# A nanobody against a putative Se/S carrier protein-like domain

We start with a nanobody whose CDR2 lies against a helical stretch of the target, while CDR3 reaches across to the neighbouring strands. The target is a putative Se/S carrier protein-like domain-containing protein from Gammaproteobacteria.

Target sequence: MTEYLFLFHSTVGVIQTRKALQAAGMTFRVADIPRQLRGGCGLCVYLHCQPGEEERWVIPGHTESIYRLEQGDWHCVATFDAPAR

Starting nanobody: DVQLVESGGGLVHPGGSLRLSCAASGRTLTYYTIGWFRQAPGKDREFVAAIFWLVAYAYYADSVQGRFTISRDNDKNSVYLQMNSLKPEDTAVYYCAAEDIFTESSGLYDYDYWGRGTQVTVSS

Folding the sequences together gives this model.
């Protein structure tokens, strides 16, 4: 199990991701973004899962980025643009 | 603590409508999701609809999508479930529930506060 942190383009993305995690019976936590990321402004989702499983919870247009906890630090492992249509 | 009181249940014919109310008290609901659940005799409790208070973001179970509408009223600190095109399968006790989005969650039914329920009966 590895800890991941999800950032979103807006609060709607937080709620949609929370809804999906709840429907799947996953354990997760919503909290303020750590100060080290985005200046600590906004809400994020913390999730523990096996590496590779975190991609399941990406919502196109809403998920902004994913970080993995490594040796006490958050490392960005994916970034998703707002809809480039 | 959040106190939840449901009302508006009753007996209706198939195709009829009812509006359930859930009055909340005890805390500011800004970061709460308020949900409706139902339990029919001999069945497990199931999710019906929920609304996230801050932005009024609503979502529904597939079985009620298009027939039920959840809404909230800031002034009355209340959530409503408008139930249209009711079917006998909608017969159940309906429960209002509240959950702070910051609480660790492990499932759709992992809500912190529950009302006592209101009976809805749809019969010909």

All structures and outcomes here are computed, and none comes from an experiment. Numbering runs sequentially along each chain, without an antibody scheme.

In CDR2, binder F52, Y57 and Y59 cover the target helix between T11 and K19. In CDR3, E99 and I101 meet target R18, and F102 reaches the strands. Mutations always refer to the binder. Each mutant is built on, and compared with, the best design so far, which we call the reference.

## D100E + S105I + S106G

S105 hydrogen-bonds to target Q22 and pairs backbones with F28. D100 only grazes target R18, and S106 the stretch G25 to T27. The modelled interface holds about level, so the reference stays. I105 keeps the backbone bond and packs against target R18, Q22 and F28, perhaps offsetting the lost hydrogen bond and the packing that binder L108 gives up on Q22.

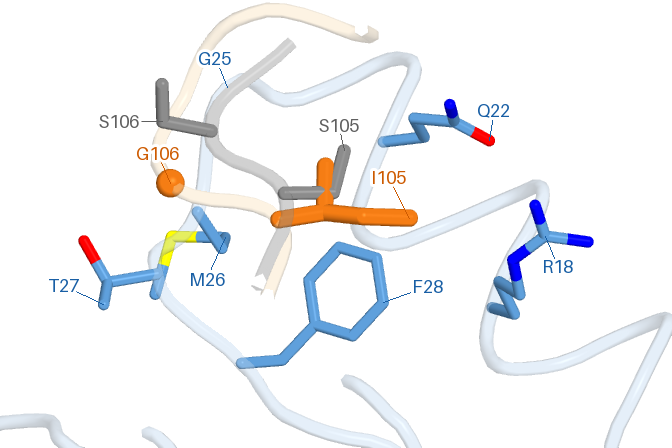
S105I + S106G near target R18, Q22 and G25 to F28, with old side chains gray, new ones orange and target residues blue. The close-ups each come from a single predicted structure, whose polar contacts are dashed; the text counts only contacts that most of the models share.

## F52D + I101F

F52 rests on target T11 and I15, and I101 on I15 and R18. The modelled interface deteriorates sharply, leaving no reliable pose. A charge beside greasy I15 could be responsible, as could crowding by the new ring.

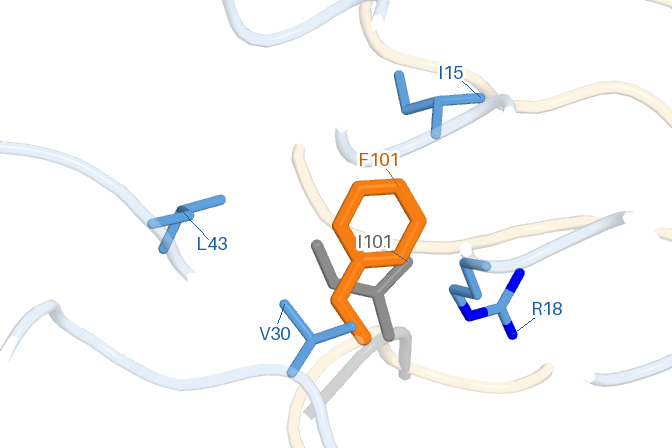
I101F with target I15, R18, V30 and L43.

## D100E + G107S

D100 brushes target R18, and G107 brushes Q22 and G25. We see a large deterioration, with no dependable placement. Since D100E was tolerated in the first mutant, suspicion falls on G107S: the loop may need glycine's flexibility.

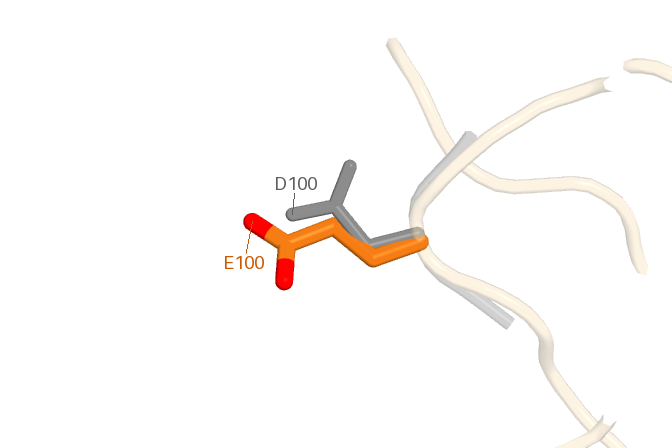
D100E laid onto the reference pose, with no target residue close enough to draw.

## E99D + I101R + S105E

E99 forms a salt bridge with target R18 and a hydrogen bond with Q22. I101 also lies against R18, while S105 binds Q22 and F28. The modelled interface deteriorates badly, and the pose becomes uncertain. Aspartate may be too short for the bridge, and R101 would bring positive charge beside the target's arginine.

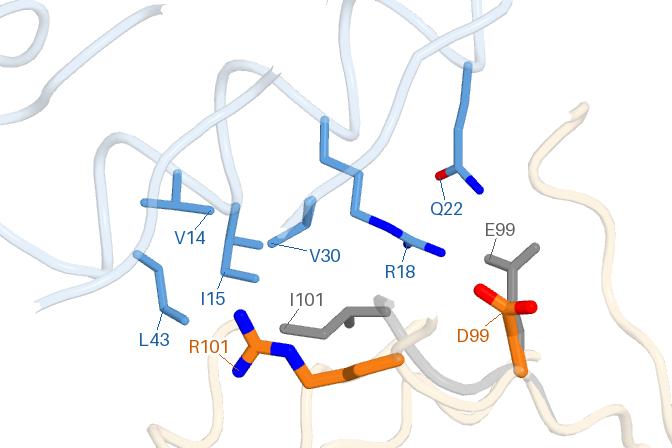
I101R + E99D laid onto the reference pose, near target V14, I15, R18, Q22, V30 and L43.

## V55A + A58T + S105H

Neither V55 nor A58 makes steady contact, whereas S105 holds target Q22 and F28. Here the modelled interface deteriorates, and no trustworthy pose emerges. Losing serine's hydrogen bond might matter, but we cannot separate the three mutations.

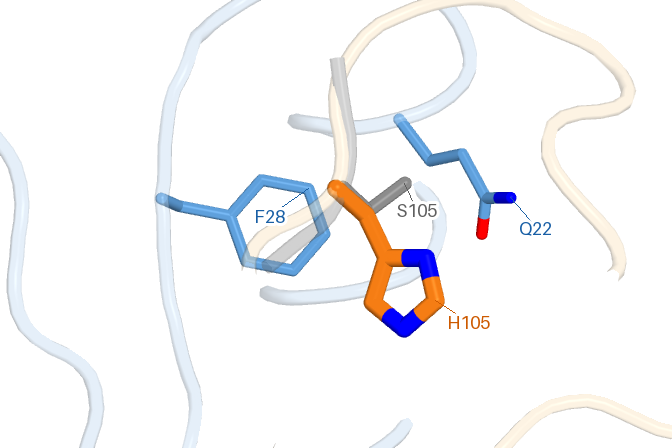
S105H beside target Q22 and F28.

## Y59E + I101E + G107Y

Y59 lies against target K19, I101 covers I15 and R18, and G107 skims Q22 and G25. The deterioration is severe, and the binder finds no convincing position. Glutamates near K19 and R18 may not repay the lost nonpolar packing, and the glycine is gone again.

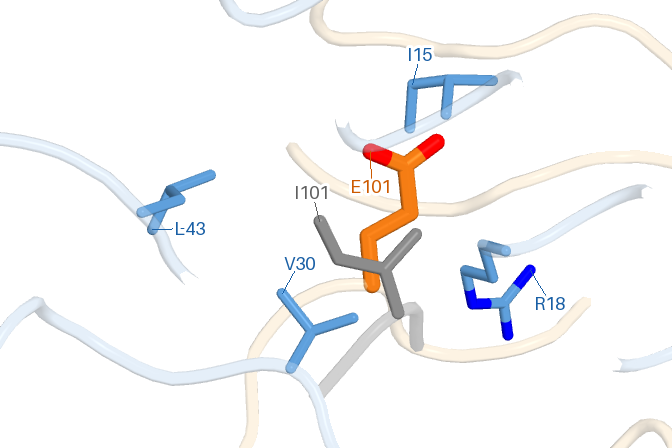
I101E laid onto the reference pose, among target I15, R18, V30 and L43.

## T33I + L108P

T33, in CDR1, just reaches target R18. L108 packs against Q22 and hydrogen-bonds to its backbone. The modelled interface improves greatly, and this mutant becomes the reference.

I33 now packs on target I15, binder Y31 reaches L43, and I101 gains a backbone hydrogen bond to R18. P108 hardly meets Q22, and S105 loses its backbone bond to target F28. Better burial of I15 is a plausible cause, although proline may also reshape the loop.

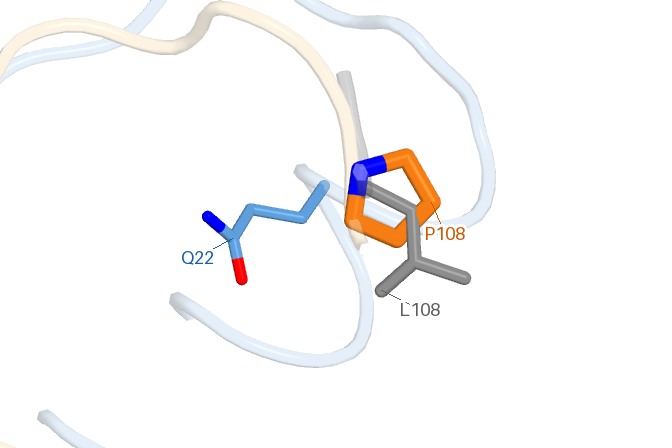
L108P next to target Q22.

## F102G + T103V + S105A

F102 sits on target V30, A31 and L43. T103 lightly touches R18, and S105 now only skims Q22, M26 and F28. The modelled interface deteriorates heavily, with no settled pose. Removing the ring from that hydrophobic patch is the likeliest cause.

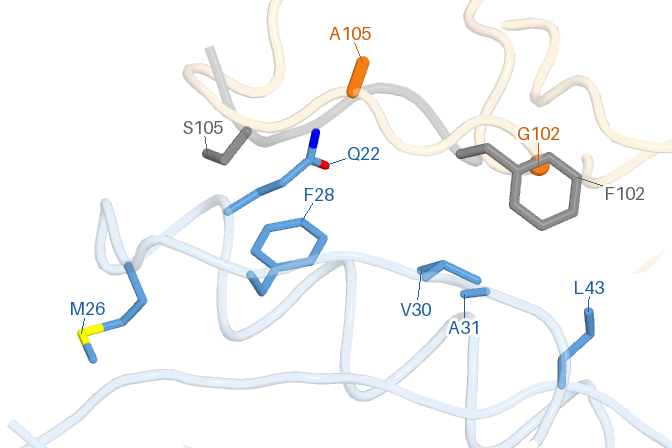
F102G + S105A laid onto the reference pose, near target Q22, M26, F28, V30, A31 and L43.

## I33L + S105I

I33 packs against target I15, while S105 has only glancing contacts. This pair makes the modelled interface deteriorate. I105 packs on target Q22 and F28 and restores the backbone bond, but L33 merely grazes I15 and R18. Isoleucine's branching seems to fit position 33 better.

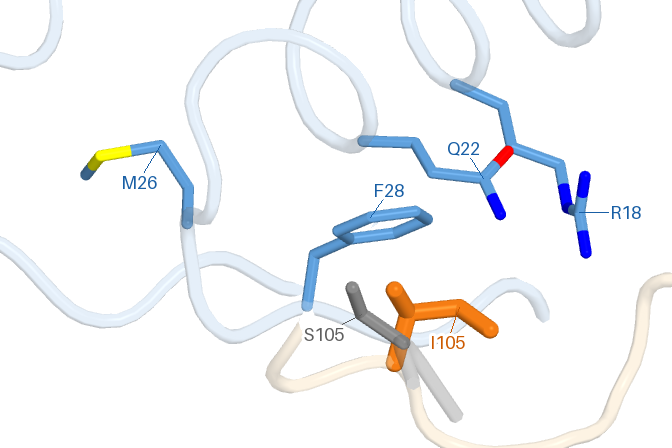
S105I with target R18, Q22, M26 and F28.

## Y31L + E99M

Y31 leans on target L43, and E99 binds R18 and Q22. A large deterioration follows. L31 makes no steady contact, and M99 packs against R18 but cannot pair with its charge. Binder I33 gains packing on R18 as I101 loses it, and G107 gains a backbone bond to Q22, which apparently cannot compensate.

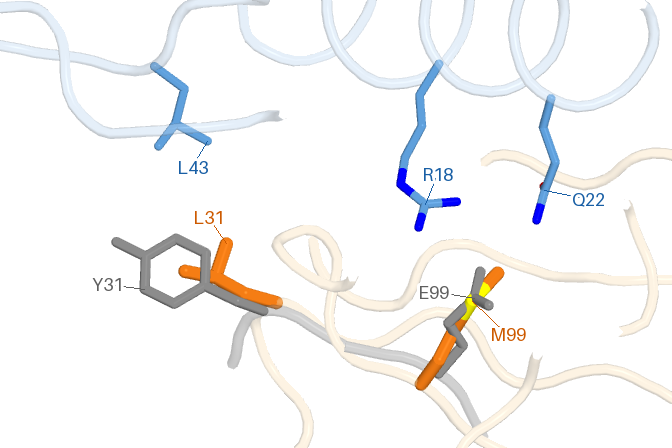
E99M + Y31L with target R18, Q22 and L43.

## F52T + E99Y

F52 covers target I15, and E99 supplies the salt bridge to R18. Without them the modelled interface deteriorates steeply and the placement is unreliable. Either the smaller side chain or the missing charge could explain it.

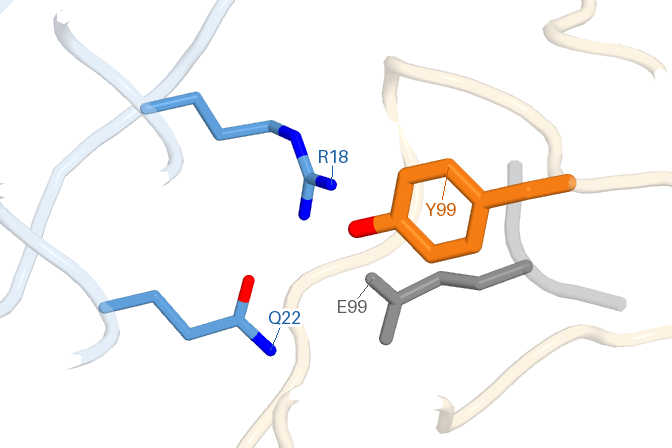
E99Y near target R18 and Q22.

## Y32F + V55I + Y109D

Y32 and Y109 have no lasting target contact, and V55 just brushes target T11. The modelled interface is essentially unchanged, and we keep the reference. F32 and D109 stay clear, while I55 packs on target T11 and V12 with no evident net benefit.

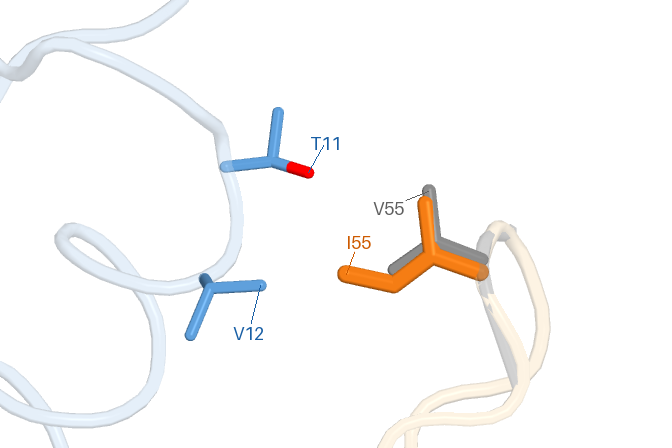
V55I beside target T11 and V12.

## F52V + P108I

F52 packs on target I15, and P108 grazes Q22. The modelled interface deteriorates by a wide margin. The new residues keep those contacts, but binder Y31, Y57 and I101 lose packing on target L43, Q16 and R18, respectively, despite gains at V55 and G107. The phenylalanine may help seat its neighbours.

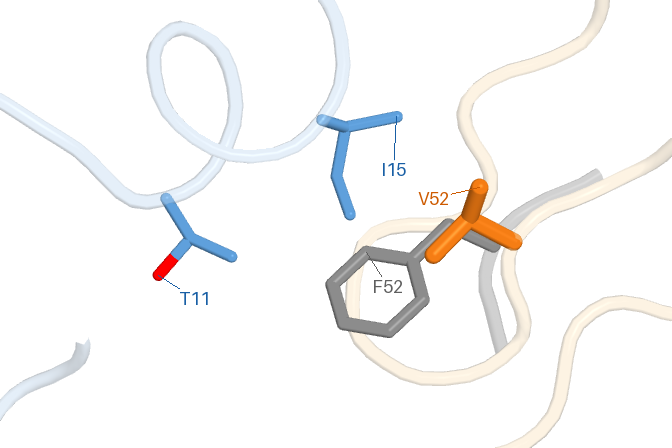
F52V with target T11 and I15.

## F52V + D100G + F102W

F52 contacts target I15, D100 skims R18, and F102 covers V30, A31 and L43. The result is a major deterioration without a credible pose. Tryptophan may be too bulky, but F52V is already suspect and glycine could loosen CDR3.

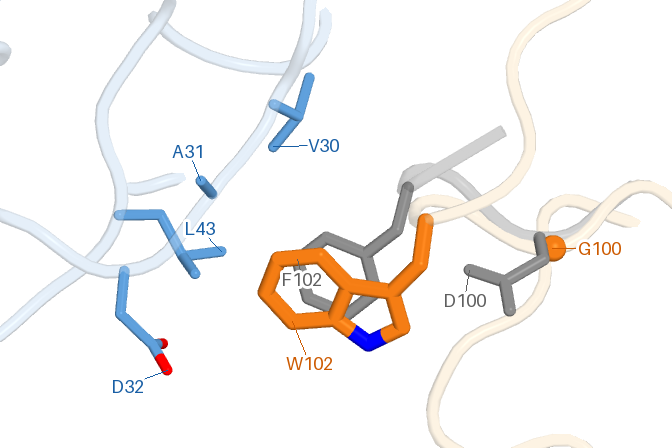
F102W + D100G laid onto the reference pose, near target V30, A31, D32 and L43.

## V55A + S105H + P108L

All three old residues touch lightly: V55 at target T11, S105 at Q22, M26 and F28, and P108 at Q22. The modelled interface improves substantially, giving us a new reference.

L108 packs against target K19, Q22 and A23, and binder S106 gains backbone and side-chain hydrogen bonds to Q22. A55 only grazes the helix, and H105 has no steady contact. Leucine looks like the main contributor, although it is not isolated. Its return also suggests that T33I drove the earlier gain. V55A and S105H fared differently alongside A58T, so context appears to matter.

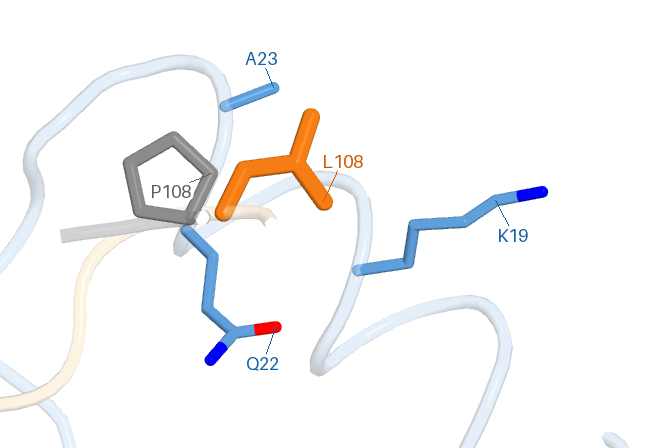
P108L with target K19, Q22 and A23.

## D100E + I101Q

Both old residues now hydrogen-bond to target R18 through their backbones, and I101 packs on I15, R18 and V30. The modelled interface deteriorates strongly. The binder adopts a different pose, with E100 out of steady contact and Q101 brushing target V12, Q16 and H62. Polar glutamine probably cannot replace this hydrophobic anchor.

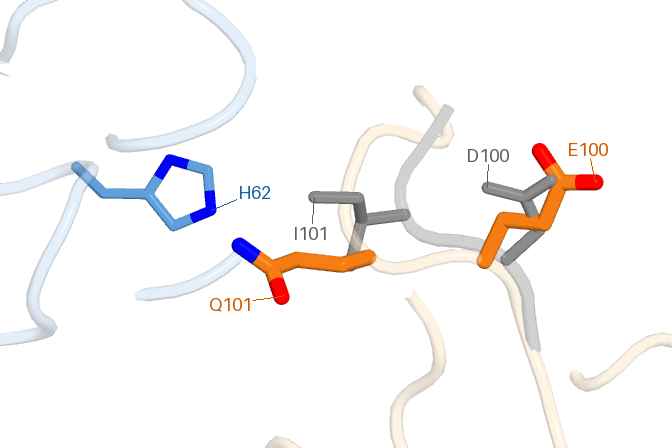
I101Q + D100E near target H62, with the old binder laid onto the new pose.

## Y57F + F102L

Y57 packs on target V12, I15 and Q16 and hydrogen-bonds to Q16. F102 spans V30, A31 and L43. Changing both brings a large deterioration of the modelled interface. F57 keeps the packing but loses the hydrogen bond, and L102 reaches only V30. Binder E104 and H105 gain contacts, while I33, E99 and D100 each lose one. The hydroxyl, the ring at 102, or both may be needed.

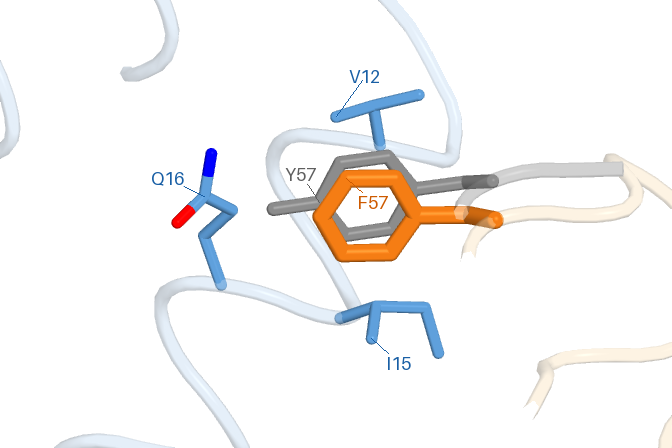
Y57F with target V12, I15 and Q16.

## What this target wants

The best design comes from the V55A + S105H + P108L mutant and differs from the start by T33I + V55A + S105H. Its modelled interface is greatly improved and confidently predicted.

Final nanobody: DVQLVESGGGLVHPGGSLRLSCAASGRTLTYYIIGWFRQAPGKDREFVAAIFWLAAYAYYADSVQGRFTISRDNDKNSVYLQMNSLKPEDTAVYYCAAEDIFTEHSGLYDYDYWGRGTQVTVSS

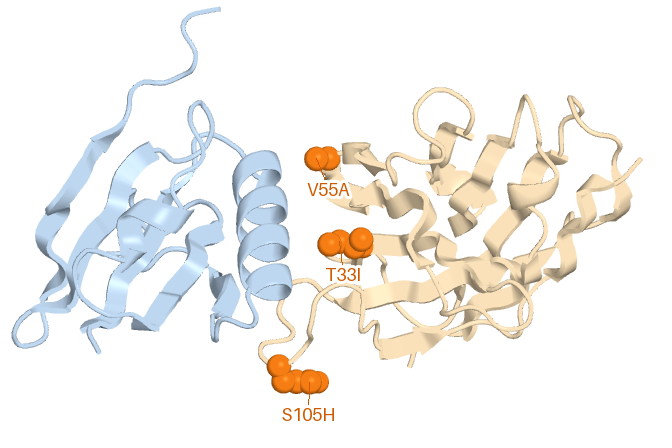
The final complex, with the target pale blue, the binder pale orange and side chains that differ from the start as orange spheres.

The predictions favor a hydrophobic cluster around target I15, built from binder I33, F52, Y57 and I101, with Y57 also hydrogen-bonding to Q16. They favor glutamate at 99 to pair with target R18, supported by backbone bonds from binder D100 and I101. On the strands, they favor phenylalanine at 102 over target V30, A31 and L43, with binder Y31 alongside. Further along the helix, binder Y59 and L108 cover target K19, L108 extends to Q22 and A23, and binder S106 hydrogen-bonds to Q22.

Binder positions 32, 55, 105 and 109 look more permissive. Because mutations came in groups, the cautions are inferences, but the predictions argue against shrinking F52, putting polar or charged residues at 101, changing E99, resizing F102 or replacing G107.